Tuning a minibinder against a Variovorax DUF1579 protein

The starting design is a 63-residue minibinder that rests against the strands of a DUF1579 domain-containing protein from Variovorax. Its first helix and the loop before it supply many of the side-chain contacts, while the stretch leading into its second helix hydrogen-bonds to a target strand through its backbone. All structures and binding effects here are computed estimates, and none has been tested experimentally.

Target sequence: MSAALFAAAAVHAQALPPGVRLGMSAEELQAALPAAERVQRPQRLSGGLVGSWRAAPVEMAGLLFEPTFFFAASELRRVEYVASAQSTPDAGSSAFTALVQWGRGAFGSELSSRDPGSAYAAWVSNDTDIYVQQQSGDPRRASVRLVYKARQLRDGSEL

Starting binder sequence: SVRLVYGAFEVTVPLDEPPDKNDFRRLILAYGKKNGITFSFKELEEAAQALLEAFRRAVREAQ

The two are predicted to dock like this:
């Protein structure tokens, strides 16, 4: 079968929201996304990252993704779009594949790894790391995520 | 900085810019691509976690 048609409408929702850029302040984020809400009990990640802001869900690849904005040192360093896949029969596998196809068009060939129900794909674009991850180890918590983060390990060969 | 090793894979990591697990995943996969090594997701996760834990130990010992 030589042709496959994809529903392309969801692909446009995978970029960062208009006006949002890594490195911006929380005040600048609020100006770009006035409806963003402060998270009461924010997730904390290594490197001083605090997921202190959230925005309205966005439909991408057939799932509803909630973006969380992580700040460190008063700068936006990471944006995570997370969708539950627990209601899908494939635990988000088709959504993962669609996001990877989008990523290939946007950023080029991915680095990837897959097992049944768990998968990862990653790109580097300038000073940004982008990755998509499917997790289904606990079916009640099956999820797909798309992450934009400030690039940290540029080269590990020196010093 | 600290030099971390997992099998034949080696990376030097600055102490003032701590990596997360994704940084290790990406570097491990890049290493595999250059060397013709395929990692399952489970293998990738184990290696990345081992490197992250090794980094955390090195930071503690430097303090």
């Amino acid at each position: 079968m030589s042709a496959a048609l994809f529903a392309a409408a969801a692909v446009h929702a995978q970029a960062l929201p208009p006006g949002v850029r890594l490195g911006m302040s929380a005040e600048e984020l609020q100006a770009a996304l006035p409806a963003a809400e402060r998270v009461q009990r924010p997730q904390r990640l290594s490197g001083g990252l605090v997921g202190s802001w959230r925005a309205a869900p966005v439909e991408m690849a057939g799932l509803l993704f909630e973006p969380t904005f992580f700040f460190a040192a008063s700068e936006l360093r990471r944006v995570e779009y997370v969708a539950s896949a627990q209601s899908t029969p494939d635990a988000g596998s088709s959504a993962f594949t669609a996001l990877v196809q989008w990523g290939r068009g946007a950023f080029g060939s991915e680095l990837s790894s897959r097992d049944p129900g768990s998968a990862y794909a990653a790109w580097v674009s300038n000073d940004t790391d982008i990755y998509v991850q499917q997790q289904s180890g606990d079916p009640r918590r099956a999820s797909v995520r798309l992450v934009y983060k400030a690039r940290q390990l540029r080269d590990g060969s020196e010093l | 900085s600290v030099r971390l090793v997992y099998g034949a894979f080696e990376v030097t990591v600055p102490l003032d810019e701590p990596p997360d697990k994704n940084d290790f995943r990406r570097l491990i996969l890049a290493y595999g691509k250059k060397n013709g090594i395929t990692f399952s997701f489970k293998e990738l996760e184990e290696a990345a976690q081992a490197l992250l834990e090794a980094f955390r130990r090195a930071v503690r010992e430097a303090q």

The first round tries E17P in the binder's loop, where the glutamate rests against target Q152. The replacement makes for a far worse predicted binder, and the starting design stays. The variant has no reliable modeled pose, so the cause is uncertain, but proline may force a backbone shape that suits this position poorly.

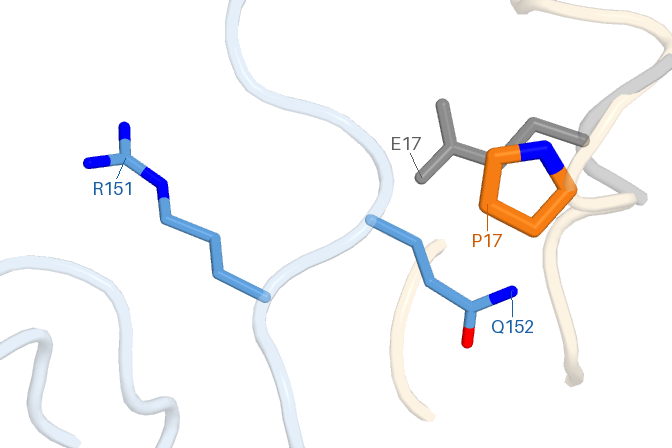
E17P overlaid on the earlier pose near target R151 and Q152, with the old side chain gray, the new one orange and target residues blue. Each close-up shows one of several predicted models, with close polar atoms joined by dashes; the text goes by what most predictions agree on, which may be fewer bonds.

In the same loop, D20N replaces an aspartate that forms a salt bridge with target R78. The binder bearing it is predicted to fall far short of the starting design and cannot be placed with confidence. Asparagine is nearly the same size as aspartate, which points to the lost negative charge as the problem.

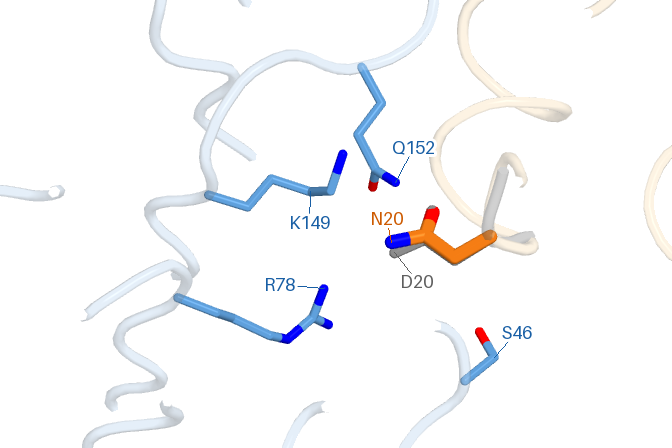
D20N overlaid on the earlier pose, with target S46, R78, K149 and Q152.

Round three pairs L29I with A30W in the first helix. L29 lies against target L111, S112 and Y120, while A30 only grazes L111. With both in place, the binder is expected to hold the target much more loosely. No trustworthy pose emerges. Isoleucine's branching near the backbone or tryptophan's bulk could each spoil the fit.

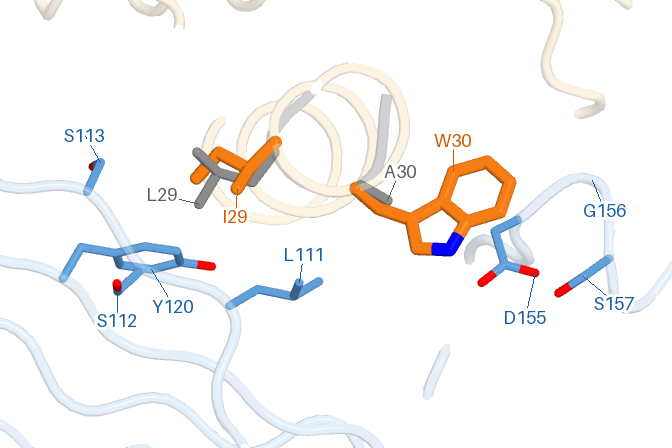
L29I and A30W, with target residues including L111, S112, S113 and Y120.

F39V changes a loop residue just before the second helix, whose backbone hydrogen-bonds to target S113. The predicted effect on binding is positive, and this variant becomes the best design so far. Valine makes the same backbone bond, so the contacts do not explain the gain, though the ring is evidently dispensable.

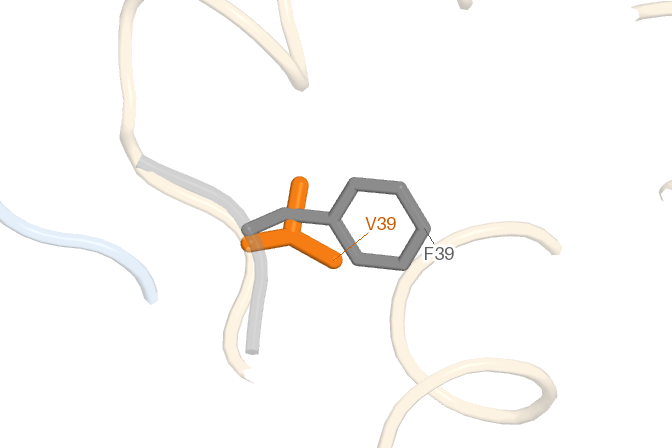
F39V, with no target residue close enough to be drawn.

Next comes E10T, on the binder's second strand, where the glutamate just brushes target L159. Applied to the best design so far, it is about neutral for modeled binding and is not kept. Threonine makes no lasting target contact, and there was probably little to lose.

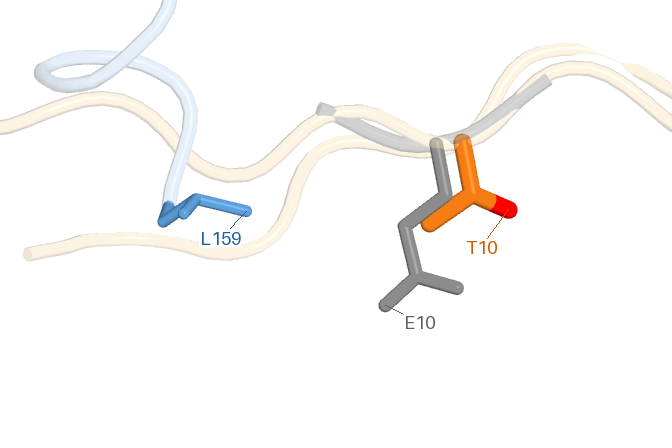
E10T beside target L159.

Round six tries E10Y at that position along with K33I, which replaces a first-helix lysine leaning on target L111. The pair makes for a worse predicted binder. Y10 gains a backbone hydrogen bond to target S157 and I33 still meets L111, so the contacts offer no clear reason, and neither replacement can be singled out.

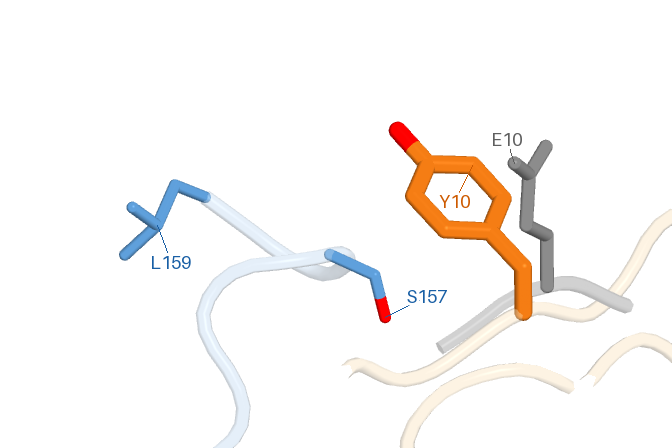
E10Y with target S157 and L159.

N22W and D23L change neighbors in the first helix. N22 hydrogen-bonds to target Y120 and nestles against it and Y131. D23 forms a salt bridge with target K149, touches L153 and sits near the like-charged D129. The binder bearing both is predicted to do far worse than the best design so far, and its placement is uncertain. Two larger, hydrophobic side chains plausibly leave the target's polar groups without their partners.

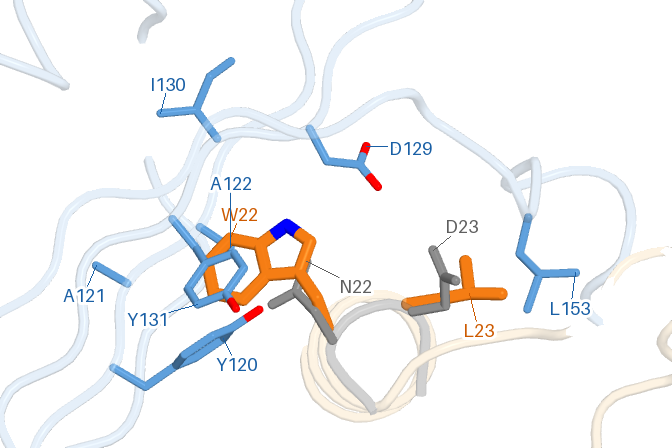
N22W and D23L overlaid on the earlier pose, near target Y120, D129, Y131 and L153.

Round eight combines E17R with N22Y. At this stage E17 only skims target Q152, and N22 has its hydrogen bond to target Y120. Once the two are introduced, the binder is expected to bind more loosely. R17 hydrogen-bonds to Q152 but brings its positive charge near target R77. Y22 lies against target R78, Y131 and K149, without the bond to Y120. Elsewhere, binder D20 stops packing against K149, and binder F41 trades contact with target A119 for Q133. Charge repulsion, the missing hydrogen bond or both may be responsible.

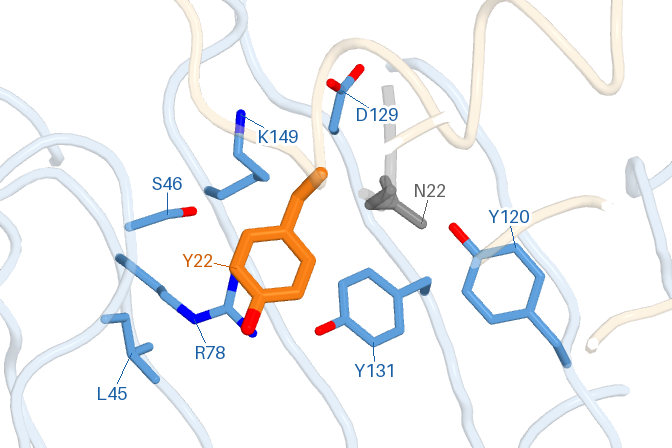
N22Y among target R78, Y120, Y131 and K149.

R25K and L29Y alter two first-helix residues that both touch target Y120, with L29 also reaching target L111 and S112. Their computed effect on binding is strongly negative. There is no dependable pose to inspect, but tyrosine may be too large for the leucine's place, or lysine may cover the Y120 ring less well than arginine's flat tip.

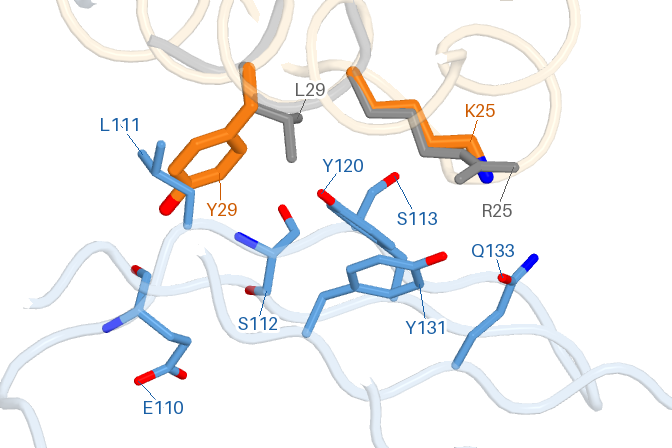
R25K and L29Y overlaid on the earlier pose, near target L111, S112 and Y120.

Round ten makes D23N alone, removing the charge from a residue close to both K149 and D129 on the target. Applied to the best design so far, it strongly disfavors predicted binding and leaves the pose unresolved. The likely lesson is that the salt bridge to K149 is worth more than any relief from repulsion by D129.

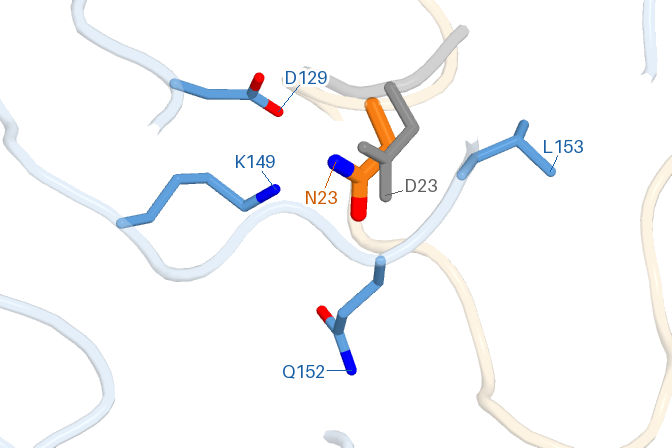
D23N overlaid on the earlier pose, with target D129, K149, Q152 and L153.

One helical turn along, L27Q replaces a leucine that presses against target L153. This makes for a much worse binder in the predictions, with no convincing placement on the target. Two leucines in contact shield each other from water, and polar glutamine is probably a poor substitute. It could also unsettle the binder's own fold.

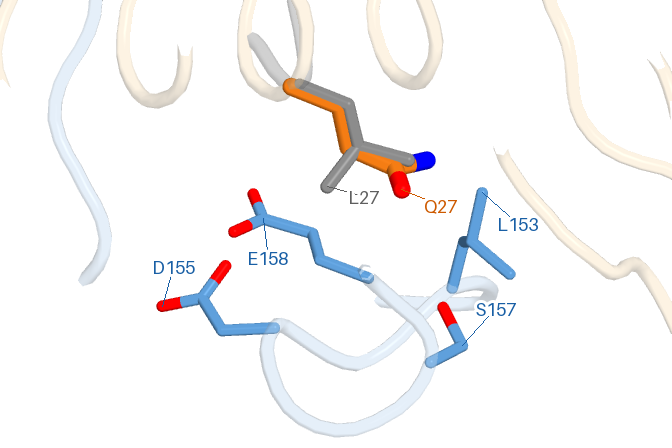
L27Q overlaid on the earlier pose, with target L153, D155, S157 and E158.

Round twelve brings N22D and R25F, at two positions that meet target Y120, the first through a hydrogen bond as well as packing. The binder bearing them is predicted to underperform the best design so far. D22 forms a salt bridge with target R78 and still touches Y131, but lets go of Y120, while F25 stays against that ring. Binder D20, F41 and L44 also lose their packing against target K149, A119 and Y120, respectively. The new salt bridge seems too little to offset these scattered losses.

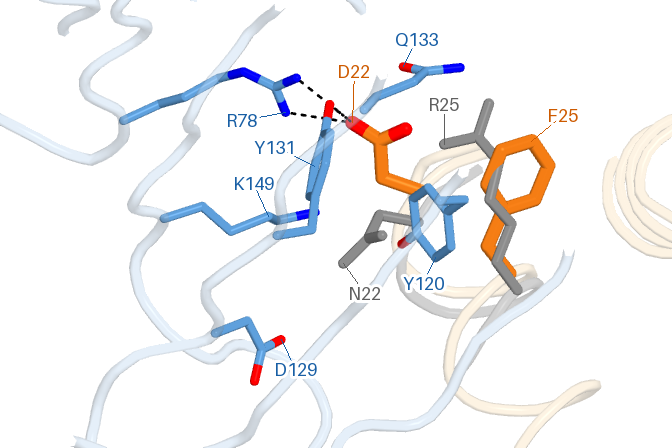
N22D and R25F, with target residues including R78, Y120 and Y131.

D20Q and N22L come next. In the best design so far, D20 has salt bridges to both R78 and K149 of the target, and N22 sits against target Y120 and Y131. With these replacements made, the binder is expected to bind far more loosely. Its pose is unreliable, but glutamine cannot form salt bridges and leucine's side chain cannot hydrogen-bond, so either loss could contribute.

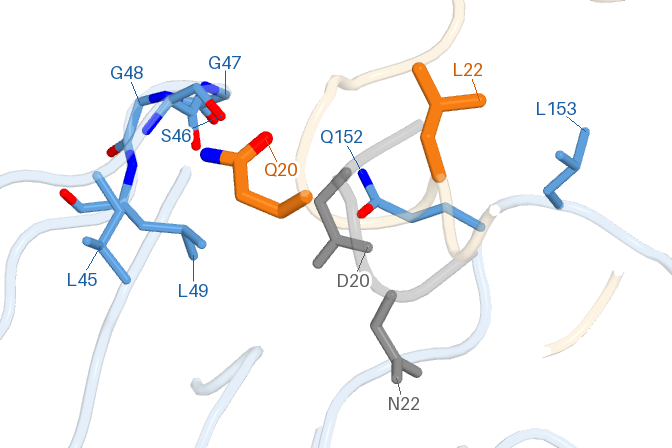
D20Q and N22L overlaid on the earlier pose, with target residues including S46, G47, Q152 and L153.

Round fourteen tries R26M in the first helix. The arginine contacts target V124 and forms a salt bridge with D129, but also lies near the target's positive R151. The predicted effect on binding is roughly neutral, so the design carrying only F39V stays. Methionine settles against target A122, W123, V124 and D129. Broader packing and less repulsion may balance the lost salt bridge.

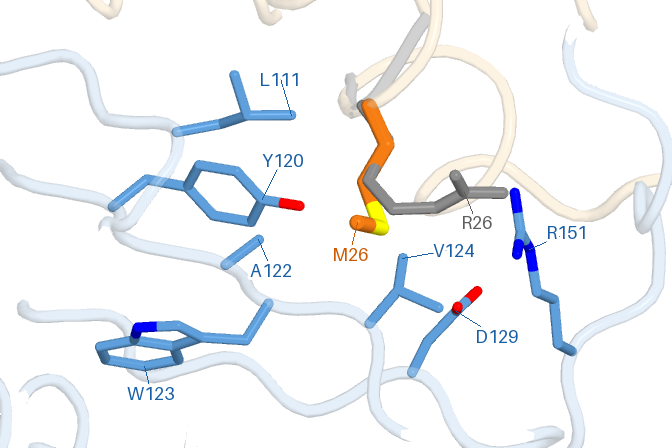
R26M among target A122, W123, V124, D129 and R151.

L29R puts arginine where the binder's leucine meets target L111, S112 and Y120. Applied to the best design so far, it heavily disfavors modeled binding, and no credible pose is found. A long, charged side chain is probably costly to bury against this largely nonpolar patch.

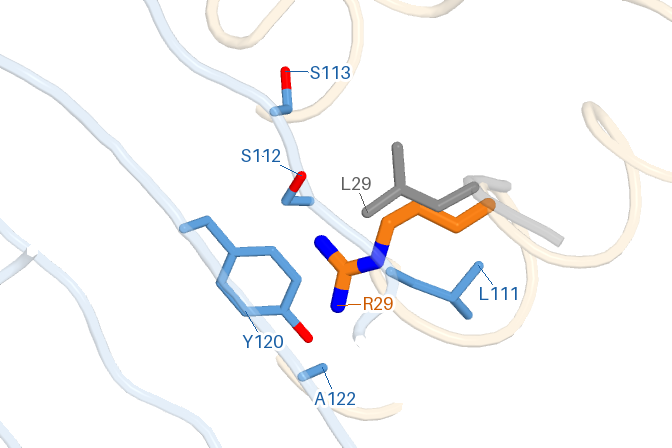
L29R overlaid on the earlier pose, near target L111, S112 and Y120.

F41Y adds a hydroxyl at the start of the second helix. F41 makes backbone hydrogen bonds to target S113 and D115 and fits against target R114, D115, S118, A119 and Y120. The replacement makes for a better predicted binder and is carried forward with F39V. Tyrosine keeps all those contacts and adds a hydrogen bond to target Q133. The gain likely comes from reaching a polar partner without disturbing the ring's fit.

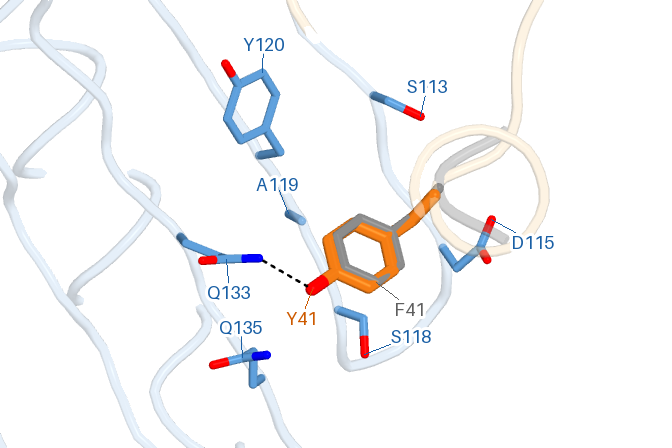
F41Y, with target residues including S113, D115, Y120 and Q133.

Round seventeen combines P19L with R26M. P19, in the binder's loop, touches target L153, while R26 lies against target A122, V124 and D129, pairing with D129 close to R151. The binder bearing both is predicted to outperform the best design so far, and both are kept. L19 reaches target Q152 as well as L153, and M26 rests on A122 and D129 with no charge to repel R151. Since R26M was neutral earlier, the leucine's wider contact is a plausible source of the gain, but P19L is not tested alone and the two may work together.

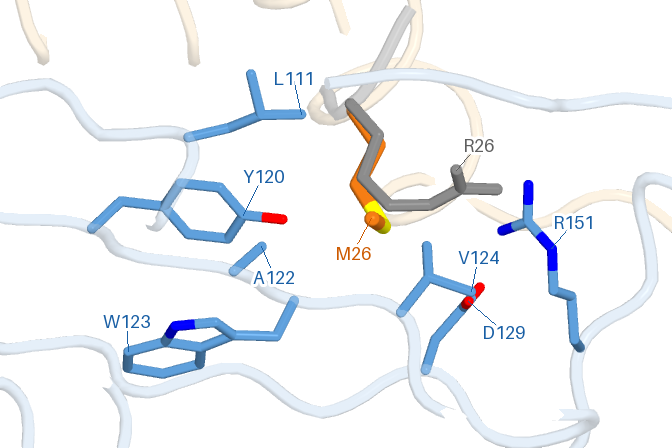
R26M, with target residues including A122, V124, D129 and R151.

Round eighteen pairs E17Q with R25L. E17 now forms a salt bridge with target R154, and R25 still lies on target Y120. With the pair in place, the binder is expected to bind more loosely, so neither is kept. Q17 touches target Q152 and has no salt bridge, while L25 stays on Y120. Binder P18 and M26 gain contacts with target G47 and Y120, respectively, and binder D23 gains a hydrogen bond to Q152, but binder R56 loses its bond to target S46. The lost polar interactions may outweigh the additions.

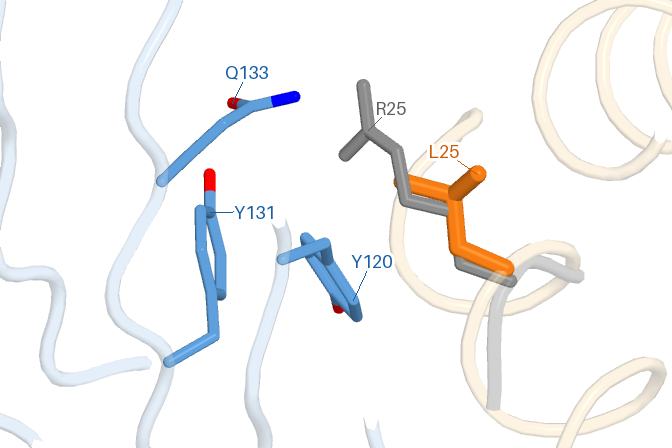
R25L with target Y120, Y131 and Q133.

The best design overall comes from round seventeen and carries P19L, R26M, F39V and F41Y. It is predicted to bind far better than the starting design, and its interface is modeled with confidence.

Final binder sequence: SVRLVYGAFEVTVPLDEPLDKNDFRMLILAYGKKNGITVSYKELEEAAQALLEAFRRAVREAQ

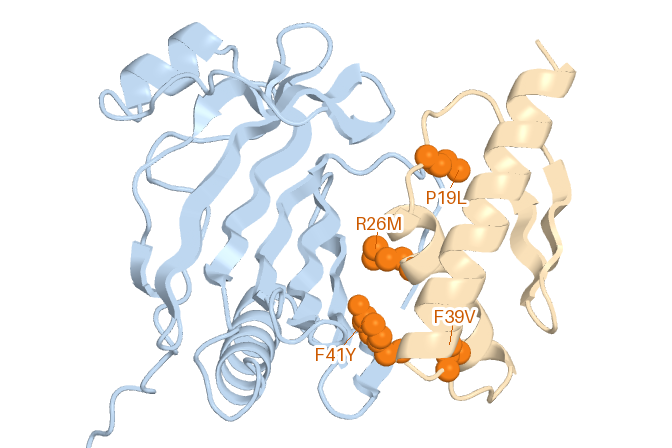
The final complex, with the target pale blue, the binder pale orange and the side chains of P19L, R26M, F39V and F41Y as orange spheres.

For this target, the predictions favor negative charges at binder positions 20 and 23, facing the patch formed by target R78 and K149. Even asparagine is a very poor substitute at either. They also favor leucine at position 27 against target L153, and at position 29 against target L111 and Y120. At position 41 they prefer tyrosine, which packs against the target's strands and reaches its Q133, while the backbone of binder residues 39 to 42 hydrogen-bonds to target S113 and D115. Valine serves better than phenylalanine at 39.

Around that core, the predictions favor leucine at 19 together with methionine at 26. They also support keeping binder E17, which pairs with target R154, and binder N22 and R25, which meet target Y120, although most of that evidence comes from paired replacements. They argue against proline at 17, neutralizing either key aspartate, and putting polar or charged side chains in place of the leucines at 27 and 29. A new contact looks most useful when the existing ones survive alongside it.